# A nanobody against an mRNA interferase, substitution by substitution

The target is an mRNA interferase, a bacterial toxin of the kind that cleaves cellular RNA.

Target sequence: MSMSLLRRGQIVLVSFDPTVGSEARKTRPAVVVSNNAANSVAARSSQATITVLPVTSNTARVLPFQVLLPTDATGLDRDSKAQAEQVRTISVTRVIRPVGWVPAELMGAIDEALRVHLSL

Starting nanobody (VHH) sequence: EVQLLESGGGEVQPGGSLRLSCAASGFTYSNYNDSWYRQAPGKQREWVSHIASDGSISYAESVKGRFTISRDNAKNTLYLQMSSLRAEDTAVYYCARVAFYLGLITDVWGQGTLVTVKP

Computed backbone of the complex, before any changes:
């Protein structure tokens, strides 16, 4: 048995699958980017949502609103990237399991990727 | 504490079927998501299927159309119906439960049940 807090910077495995077959079915890691007050509420209620950045292992090109996530630093199976342009609210029921963490030194890059994408 | 116990593994011919069960006990929380994973010899454990607390279901591409996840809440039992089995489905199959409790994510695993699809 493993226990962790649901917190900003955590990497979780997420089912992004819709029930509709028009999208390819996707289960992917994602970085939690919602604030920790919101995350604490979400961890207590199945009706709550969190905000995440999907992660992909397709790292051929890393754009200014994307962040490379090294496998060794994060617990991911392979080098990957977080995609701020794919920022998304999900129900906590879509969280399959905890995976790992974005290192604190990379969270600044996550913040900047969001600022770039959202023009903040 | 939650305990998960898989059963139903065994040997089967290619094209055959098996149903795996996962009995959960010691669990009183209502917010949980259940999954099946498998690990073939010498390979990393891979996710197979997921059923959320709201009943939402998803599958790995490699098993879509062949495997069906279900849950019987009255029996506190998770199932994986496997059909059209292939040699590459040979693995130890694990059930896992993720529960949300008091600001925590808890991640509980069973000990696994072996499925062998004969060549």

Numbering is sequential along each chain and follows no antibody scheme. The site brings together the target's N-terminal segment (Met1 to Leu6), a patch around Ser15, Arg25 and Thr27, a helix end and loop (Ala42 to Ser46), and the stretch from Val92 to Pro98. The nanobody initially lays CDR3 along the N-terminal segment, with backbone hydrogen bonds to Ser2 and Ser4, while all three CDRs and the framework meet the stretch around Ile96.

The structures and binding outcomes described here all come from computation, and none has been measured. Each variant is built on and compared with the baseline, meaning the best design so far.

## Around the target's Ile96 and Arg97

In CDR2, p.His50Asn is predicted to bind worse than the starting design. The binder's His50 rests against target Ile96, and the smaller, more polar asparagine may cover that hydrophobic side chain less well. The variant has no reliable modelled pose in which to check this.

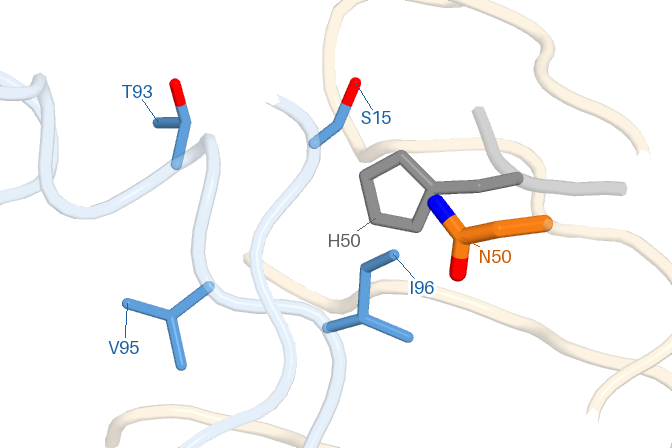
The p.His50Asn site, with the old side chain in gray, the new one in orange, and target Ser15, Thr93, Val95 and Ile96 in blue. Only one of the repeated predictions is pictured each time, with dashes for its possible hydrogen bonds; the text goes by what most predictions agree on, which may be fewer bonds.

In CDR3, p.Asp107Glu is predicted to bind better and becomes the baseline. Both residues make a backbone hydrogen bond with target Ser2 and lie against Pro98, but glutamate adds a salt bridge to Arg97. Its extra methylene probably supplies the reach needed to pair the charges. Binder Trp109 also settles against Arg97, while binder Asn33 gives up its packing with Thr93.

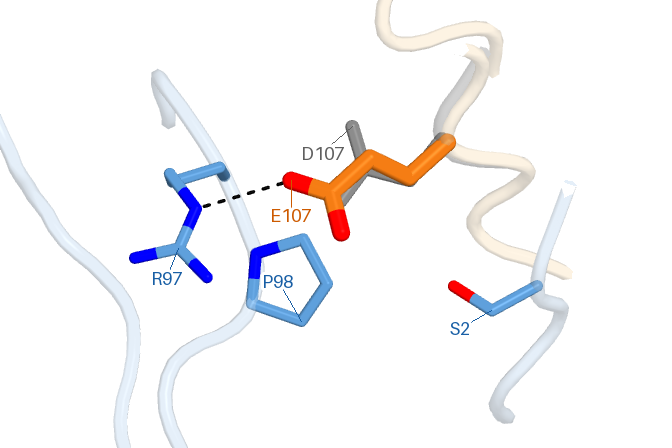
The p.Asp107Glu substitution with target Ser2, Arg97 and Pro98.

The calculation disfavors p.Ala52Tyr, in CDR2. Alanine sits against target Thr93, whereas tyrosine reaches Ser15, Arg25 and Ile96, and binder Asn33 and Ser56 gain hydrogen bonds. However, framework Tyr37 loses target Arg97, and Trp47 loses Thr27 and Ile96. The large ring seems to win its contacts at the expense of framework packing.

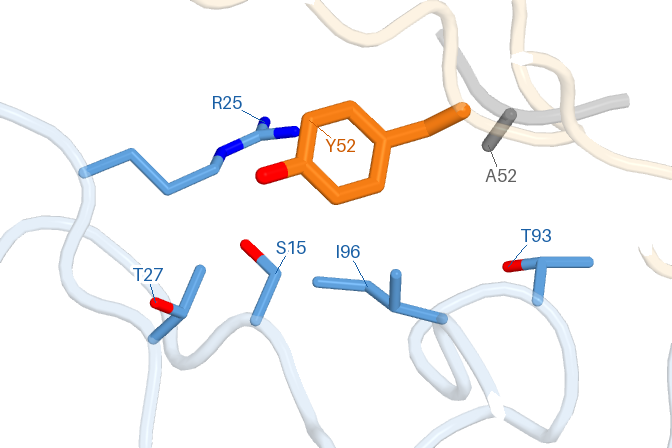
The p.Ala52Tyr substitution with target Ser15, Arg25, Thr27, Thr93 and Ile96.

Combining CDR1 and CDR3 changes, p.Asn33His/p.Ile105Val is predicted to be severely damaging. In the baseline, Asn33 hydrogen-bonds to the backbone of target Val95, and Ile105 pairs its backbone with Ser4 while contacting Leu6 and Pro98. Histidine could disturb the polar contact and valine could underfill the hydrophobic one, but no dependable pose emerges and the two effects cannot be separated.

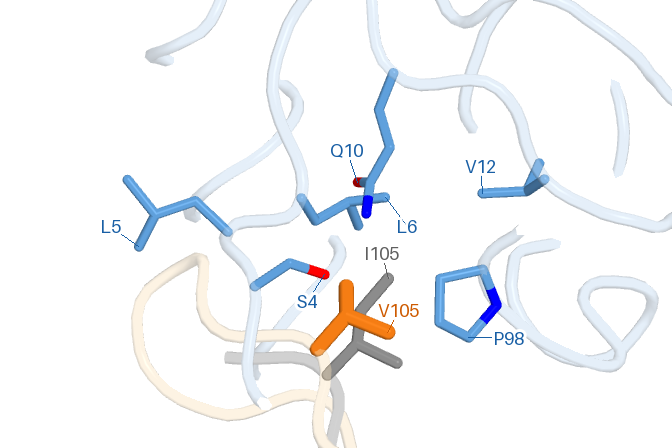
The p.Ile105Val substitution with target Ser4, Leu5, Leu6, Gln10, Val12 and Pro98.

## The CDR2 flanks and the CDR3 loop

The substitution p.Tyr59Arg, in CDR2, is favored by the calculation and is carried forward. Neither tyrosine nor arginine makes a persistent contact with the target, so the contacts do not explain the gain.

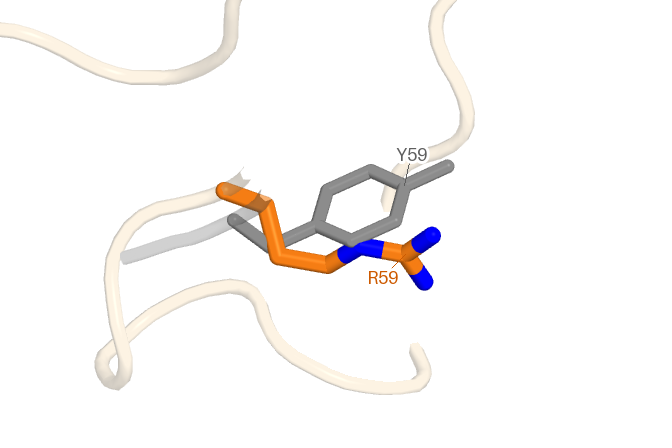
The p.Tyr59Arg substitution, with no target residue near enough to be drawn.

With p.Leu102Gly in CDR3, the nanobody is less likely to bind, by the model. Either residue only grazes target Arg44. Glycine may loosen the loop, but the contacts themselves offer no explanation.

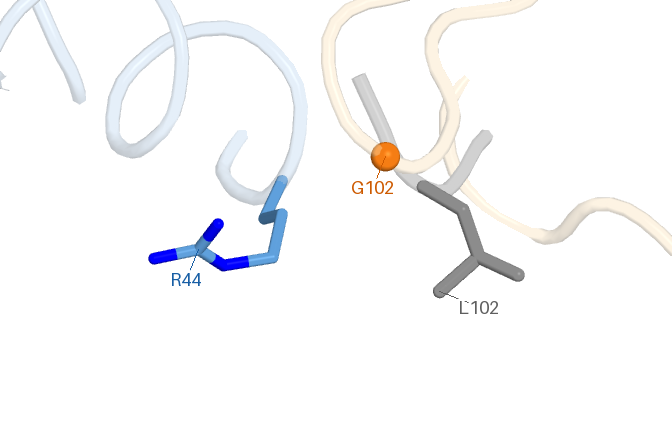
The p.Leu102Gly substitution with target Arg44.

The pair p.His50Trp/p.Glu107Asp is predicted to bind far worse, and the model cannot place it with confidence. Tryptophan may be too bulky for the space where His50 meets target Ile96. Aspartate restores the shorter side chain that made no salt bridge to Arg97 in the starting design. That reversal probably contributes, though tryptophan's share of the loss is unknown.

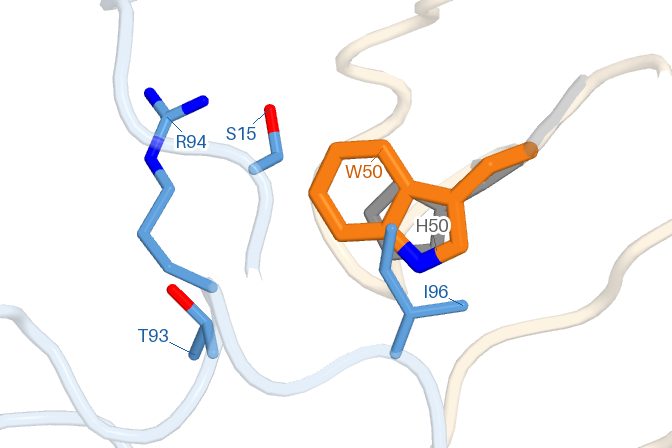
The p.His50Trp substitution with target Ser15, Thr93, Arg94 and Ile96.

At the base of CDR3, p.Val98Leu is predicted to diminish binding sharply. Valine contacts target Ile96 and Arg97, whereas leucine moves over to Val95. Binder Asn33 and His50 gain hydrogen bonds to the target backbone, but Ile105 leaves Pro98 and the salt bridge from Glu107 to Arg97 disappears. One added carbon appears enough to shift how the nanobody sits on this strand.

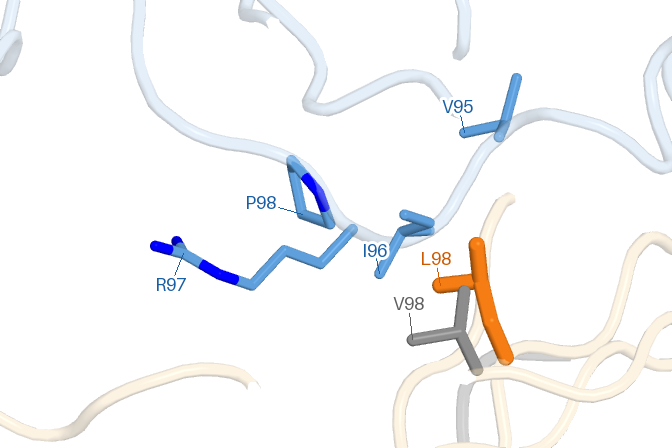
The p.Val98Leu substitution with target Val95, Ile96, Arg97 and Pro98.

Further along CDR3, p.Gly103Pro is strongly disfavored by the calculation. Glycine only brushes the target's N-terminal segment, Ala43 and Arg44. Proline packs against Leu5 and makes a backbone hydrogen bond with Leu6, and CDR2 gains contacts with Thr93, although binder Trp47 loses Leu13. The added contacts make this result hard to anticipate. Perhaps the loop needs a backbone conformation that glycine allows and proline resists.

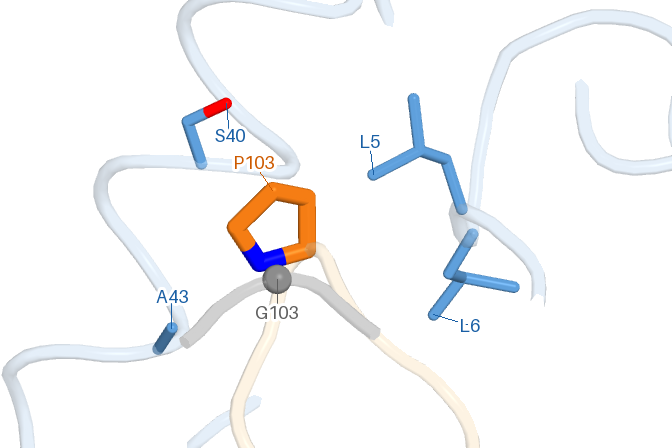
The p.Gly103Pro substitution with target Leu5, Leu6, Ser40 and Ala43.

The CDR3 substitution p.Thr106Ile is predicted to be advantageous and joins the baseline. Both residues lie against target Met1, and the binder's framework Val2 now does too. Isoleucine keeps threonine's β-branching while replacing the hydroxyl with hydrocarbon, which plausibly suits a small hydrophobic cluster around the methionine.

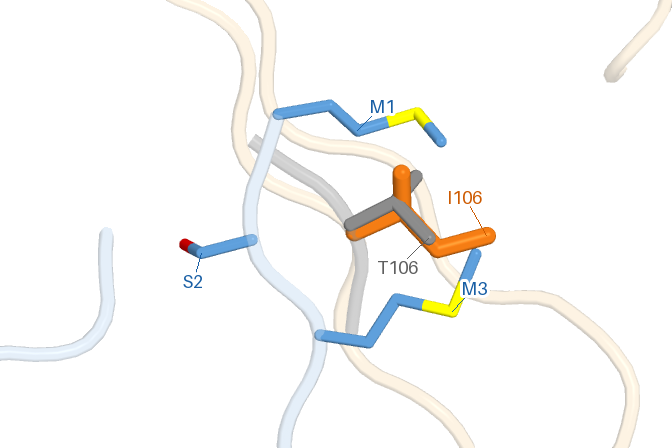
The p.Thr106Ile substitution with target Met1, Ser2 and Met3.

## The target's Arg25 patch and helix end

Back in CDR2, p.Ser58Gly is predicted to diminish binding. Serine leans on target Arg25, while glycine holds no lasting contact. Binder Val2 also loses Met1 and Trp109 loses Arg97, suggesting that this small side chain helps position distant parts of the interface. A new hydrogen bond from binder Asn33 to the Thr93 backbone apparently does not compensate.

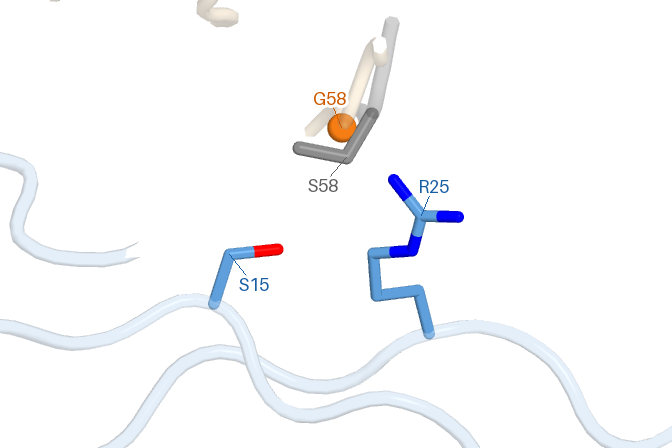
The p.Ser58Gly substitution with target Ser15 and Arg25.

The variant p.Ala52Leu/p.Phe100Thr is much less likely to bind, by the model. In CDR3, Phe100 covers a hydrophobic patch formed by target Ala43, Val92 and Val95, whereas threonine hardly reaches Val92. At binder position 52, a marginal contact with Thr93 gives way to packing against Ser15. Losing the aromatic ring is a plausible cause, but added bulk at 52 may also matter, as the tyrosine variant suggests.

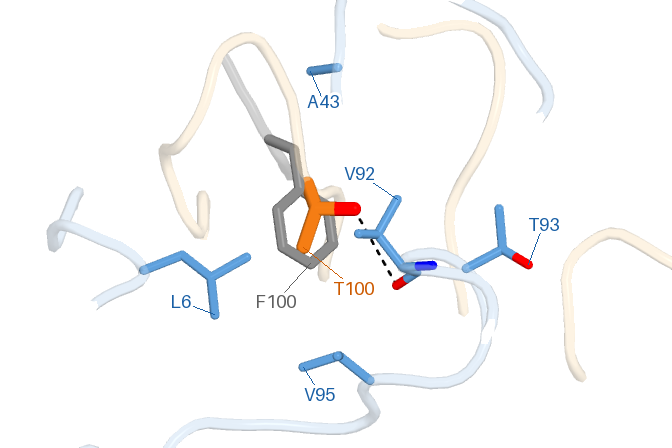
The p.Phe100Thr substitution with target Leu6, Ala43, Val92, Thr93 and Val95.

Spanning CDR1 and CDR2, p.Asn31Arg/p.Ser56Met is predicted to boost binding, and both substitutions are kept. Asn31 only skims target Ser45 and Ser46. Arginine packs against both and hydrogen-bonds to the backbone of Ala42 and Ala43, fitting chemistry for a helix end, where carbonyls are often free to accept a donor. Met56 turns serine's glancing contact with target Arg25 into packing. Both longer side chains seem to fill gaps at the rim, though neither can be credited alone.

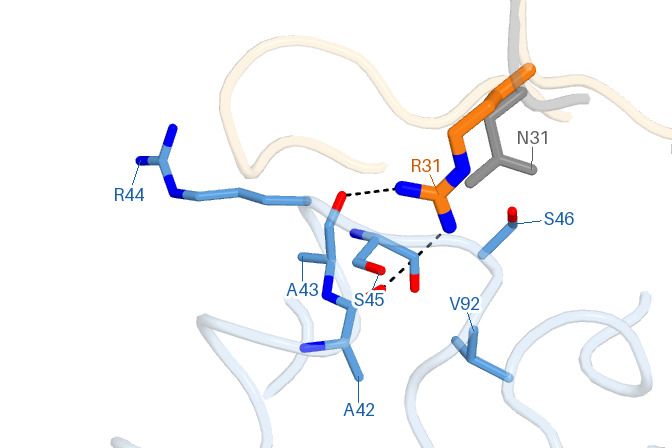
The p.Asn31Arg substitution with target Ala42 to Ser46 and Val92.

In CDR3, p.Leu102Trp is predicted to bind worse. Tryptophan, like leucine, makes only faint contact with target Arg44, and binder Trp47 loses Leu13. With both glycine and tryptophan disfavored here, leucine may suit the loop's own shape.

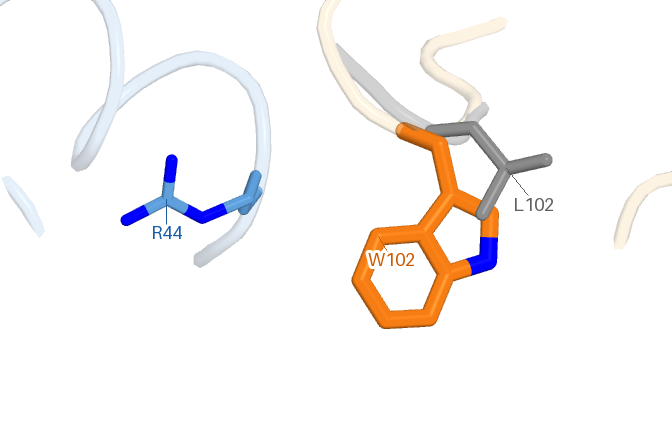
The p.Leu102Trp substitution with target Arg44.

## The central strand and the target's N-terminus

The calculation strongly disfavors the CDR3 pair p.Val98Tyr/p.Leu104Met and finds no trustworthy pose for it. In the baseline, Val98 fits against target Arg97 and Pro98, and Leu104 against Leu5. Crowding by tyrosine would agree with the leucine result at position 98, although a cost from Met104 cannot be excluded.

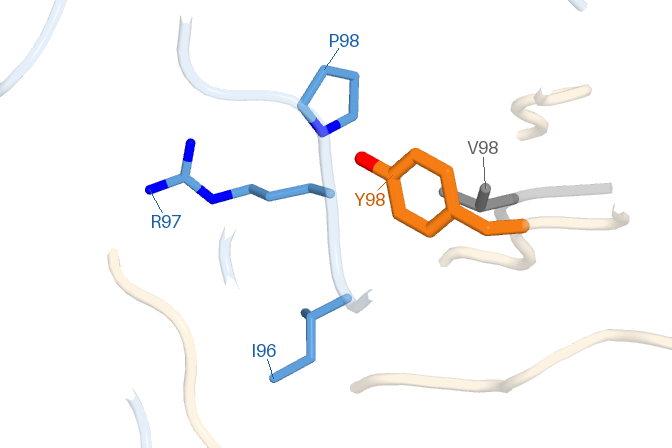
The p.Val98Tyr substitution with target Ile96, Arg97 and Pro98.

Across CDR2 and CDR3, p.Ser53Asp/p.Glu107Phe is predicted to be highly damaging. Phenylalanine keeps the backbone bond to target Ser2 and lies against Arg97 and Pro98, but it cannot form the salt bridge. Asp53, like serine, stays at the fringe near Thr93, and also grazes Ser46. Binder Asn33 shifts from Ile96 toward Val92 and Thr93, and framework Gln44 loses its hydrogen bond to the Asp77 backbone. The missing charge pair is a likely contributor, but this variant does not isolate it.

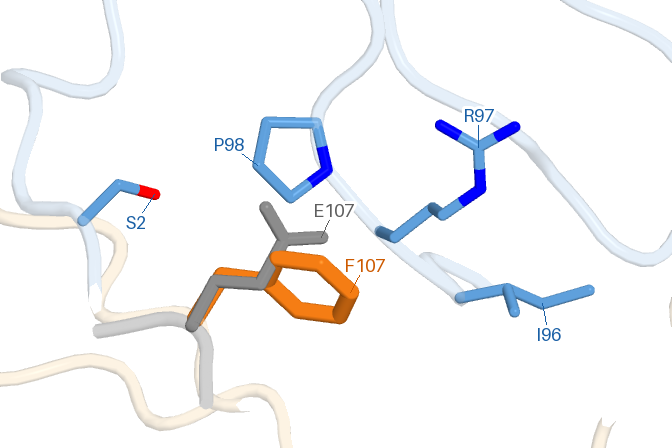
The p.Glu107Phe substitution with target Ser2, Ile96, Arg97 and Pro98.

With p.Ser35Arg/p.Ser53Ile, in CDR1 and CDR2, the nanobody is predicted to bind much worse. The serines lightly touch target Ile96 and Thr93, respectively, and the variant yields no convincing pose. A light contact need not mean spare room, and either larger side chain might obstruct the target's approach. Arginine might also be repelled by target Arg97.

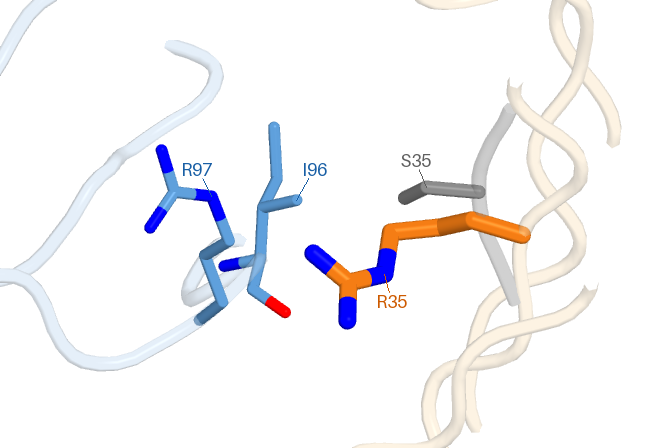
The p.Ser35Arg substitution with target Ile96 and Arg97.

In CDR3, p.Ile106Leu makes the nanobody far less likely to bind, by the model. The side chain trades target Met1 for Met3. Elsewhere, binder Asn33 loses its packing with Ile96, Gln44 its hydrogen bond to Asp77, and Trp47 its contact with Leu13. Hydrophobicity alone seems insufficient: threonine and isoleucine are both β-branched, which may support the extended backbone that pairs with the target's N-terminus.

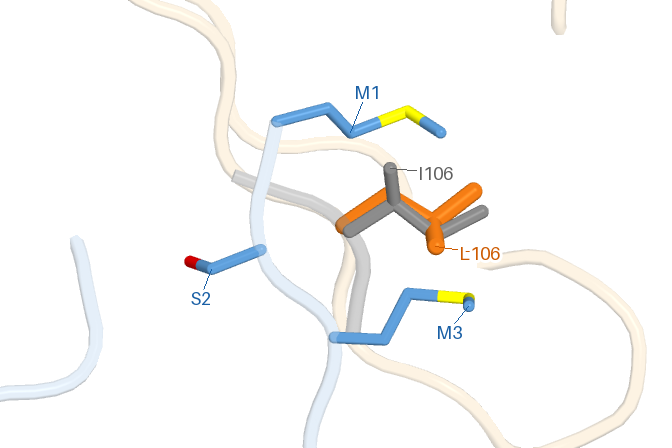
The p.Ile106Leu substitution with target Met1, Ser2 and Met3.

## The interface as a whole

The best design carries p.Asn31Arg/p.Ser56Met/p.Tyr59Arg/p.Thr106Ile/p.Asp107Glu. It is predicted to bind far better than the starting nanobody, and its interface is modelled with confidence.

Final sequence: EVQLLESGGGEVQPGGSLRLSCAASGFTYSRYNDSWYRQAPGKQREWVSHIASDGMISRAESVKGRFTISRDNAKNTLYLQMSSLRAEDTAVYYCARVAFYLGLIIEVWGQGTLVTVKP

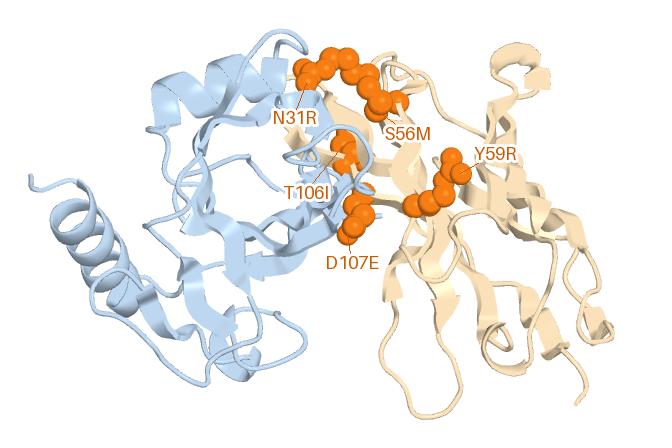
The whole final complex, with the target in pale blue, the binder in pale orange, and side chains that differ from the start as orange spheres.

The predictions favor a binder whose CDR3 pairs its backbone with target Ser2 and Ser4 and covers the nearby hydrophobic surface. On the binder, that means isoleucine at 106 against Met1, aliphatic residues at 104 and 105 against Leu5, Leu6 and Pro98, and probably an aromatic ring at 100 over Ala43, Val92 and Val95. Around target Ile96 and Arg97, they favor histidine at 50, a compact valine at 98, and glutamate at 107 for the salt bridge, with Asn33 bonding to the target backbone. At the rim, binder Arg31 and Met56 are favored as a pair, along with serine at 58 and, for reasons the contacts do not reveal, arginine at 59 and leucine at 102.

The predictions argue against added bulk at binder positions 52 and 98, proline in place of Gly103, leucine at 106, and a shorter or probably an uncharged residue at 107. Several disfavored variants gain contacts locally while losing others far away, so a substitution is best judged by what it does to the whole modelled interface.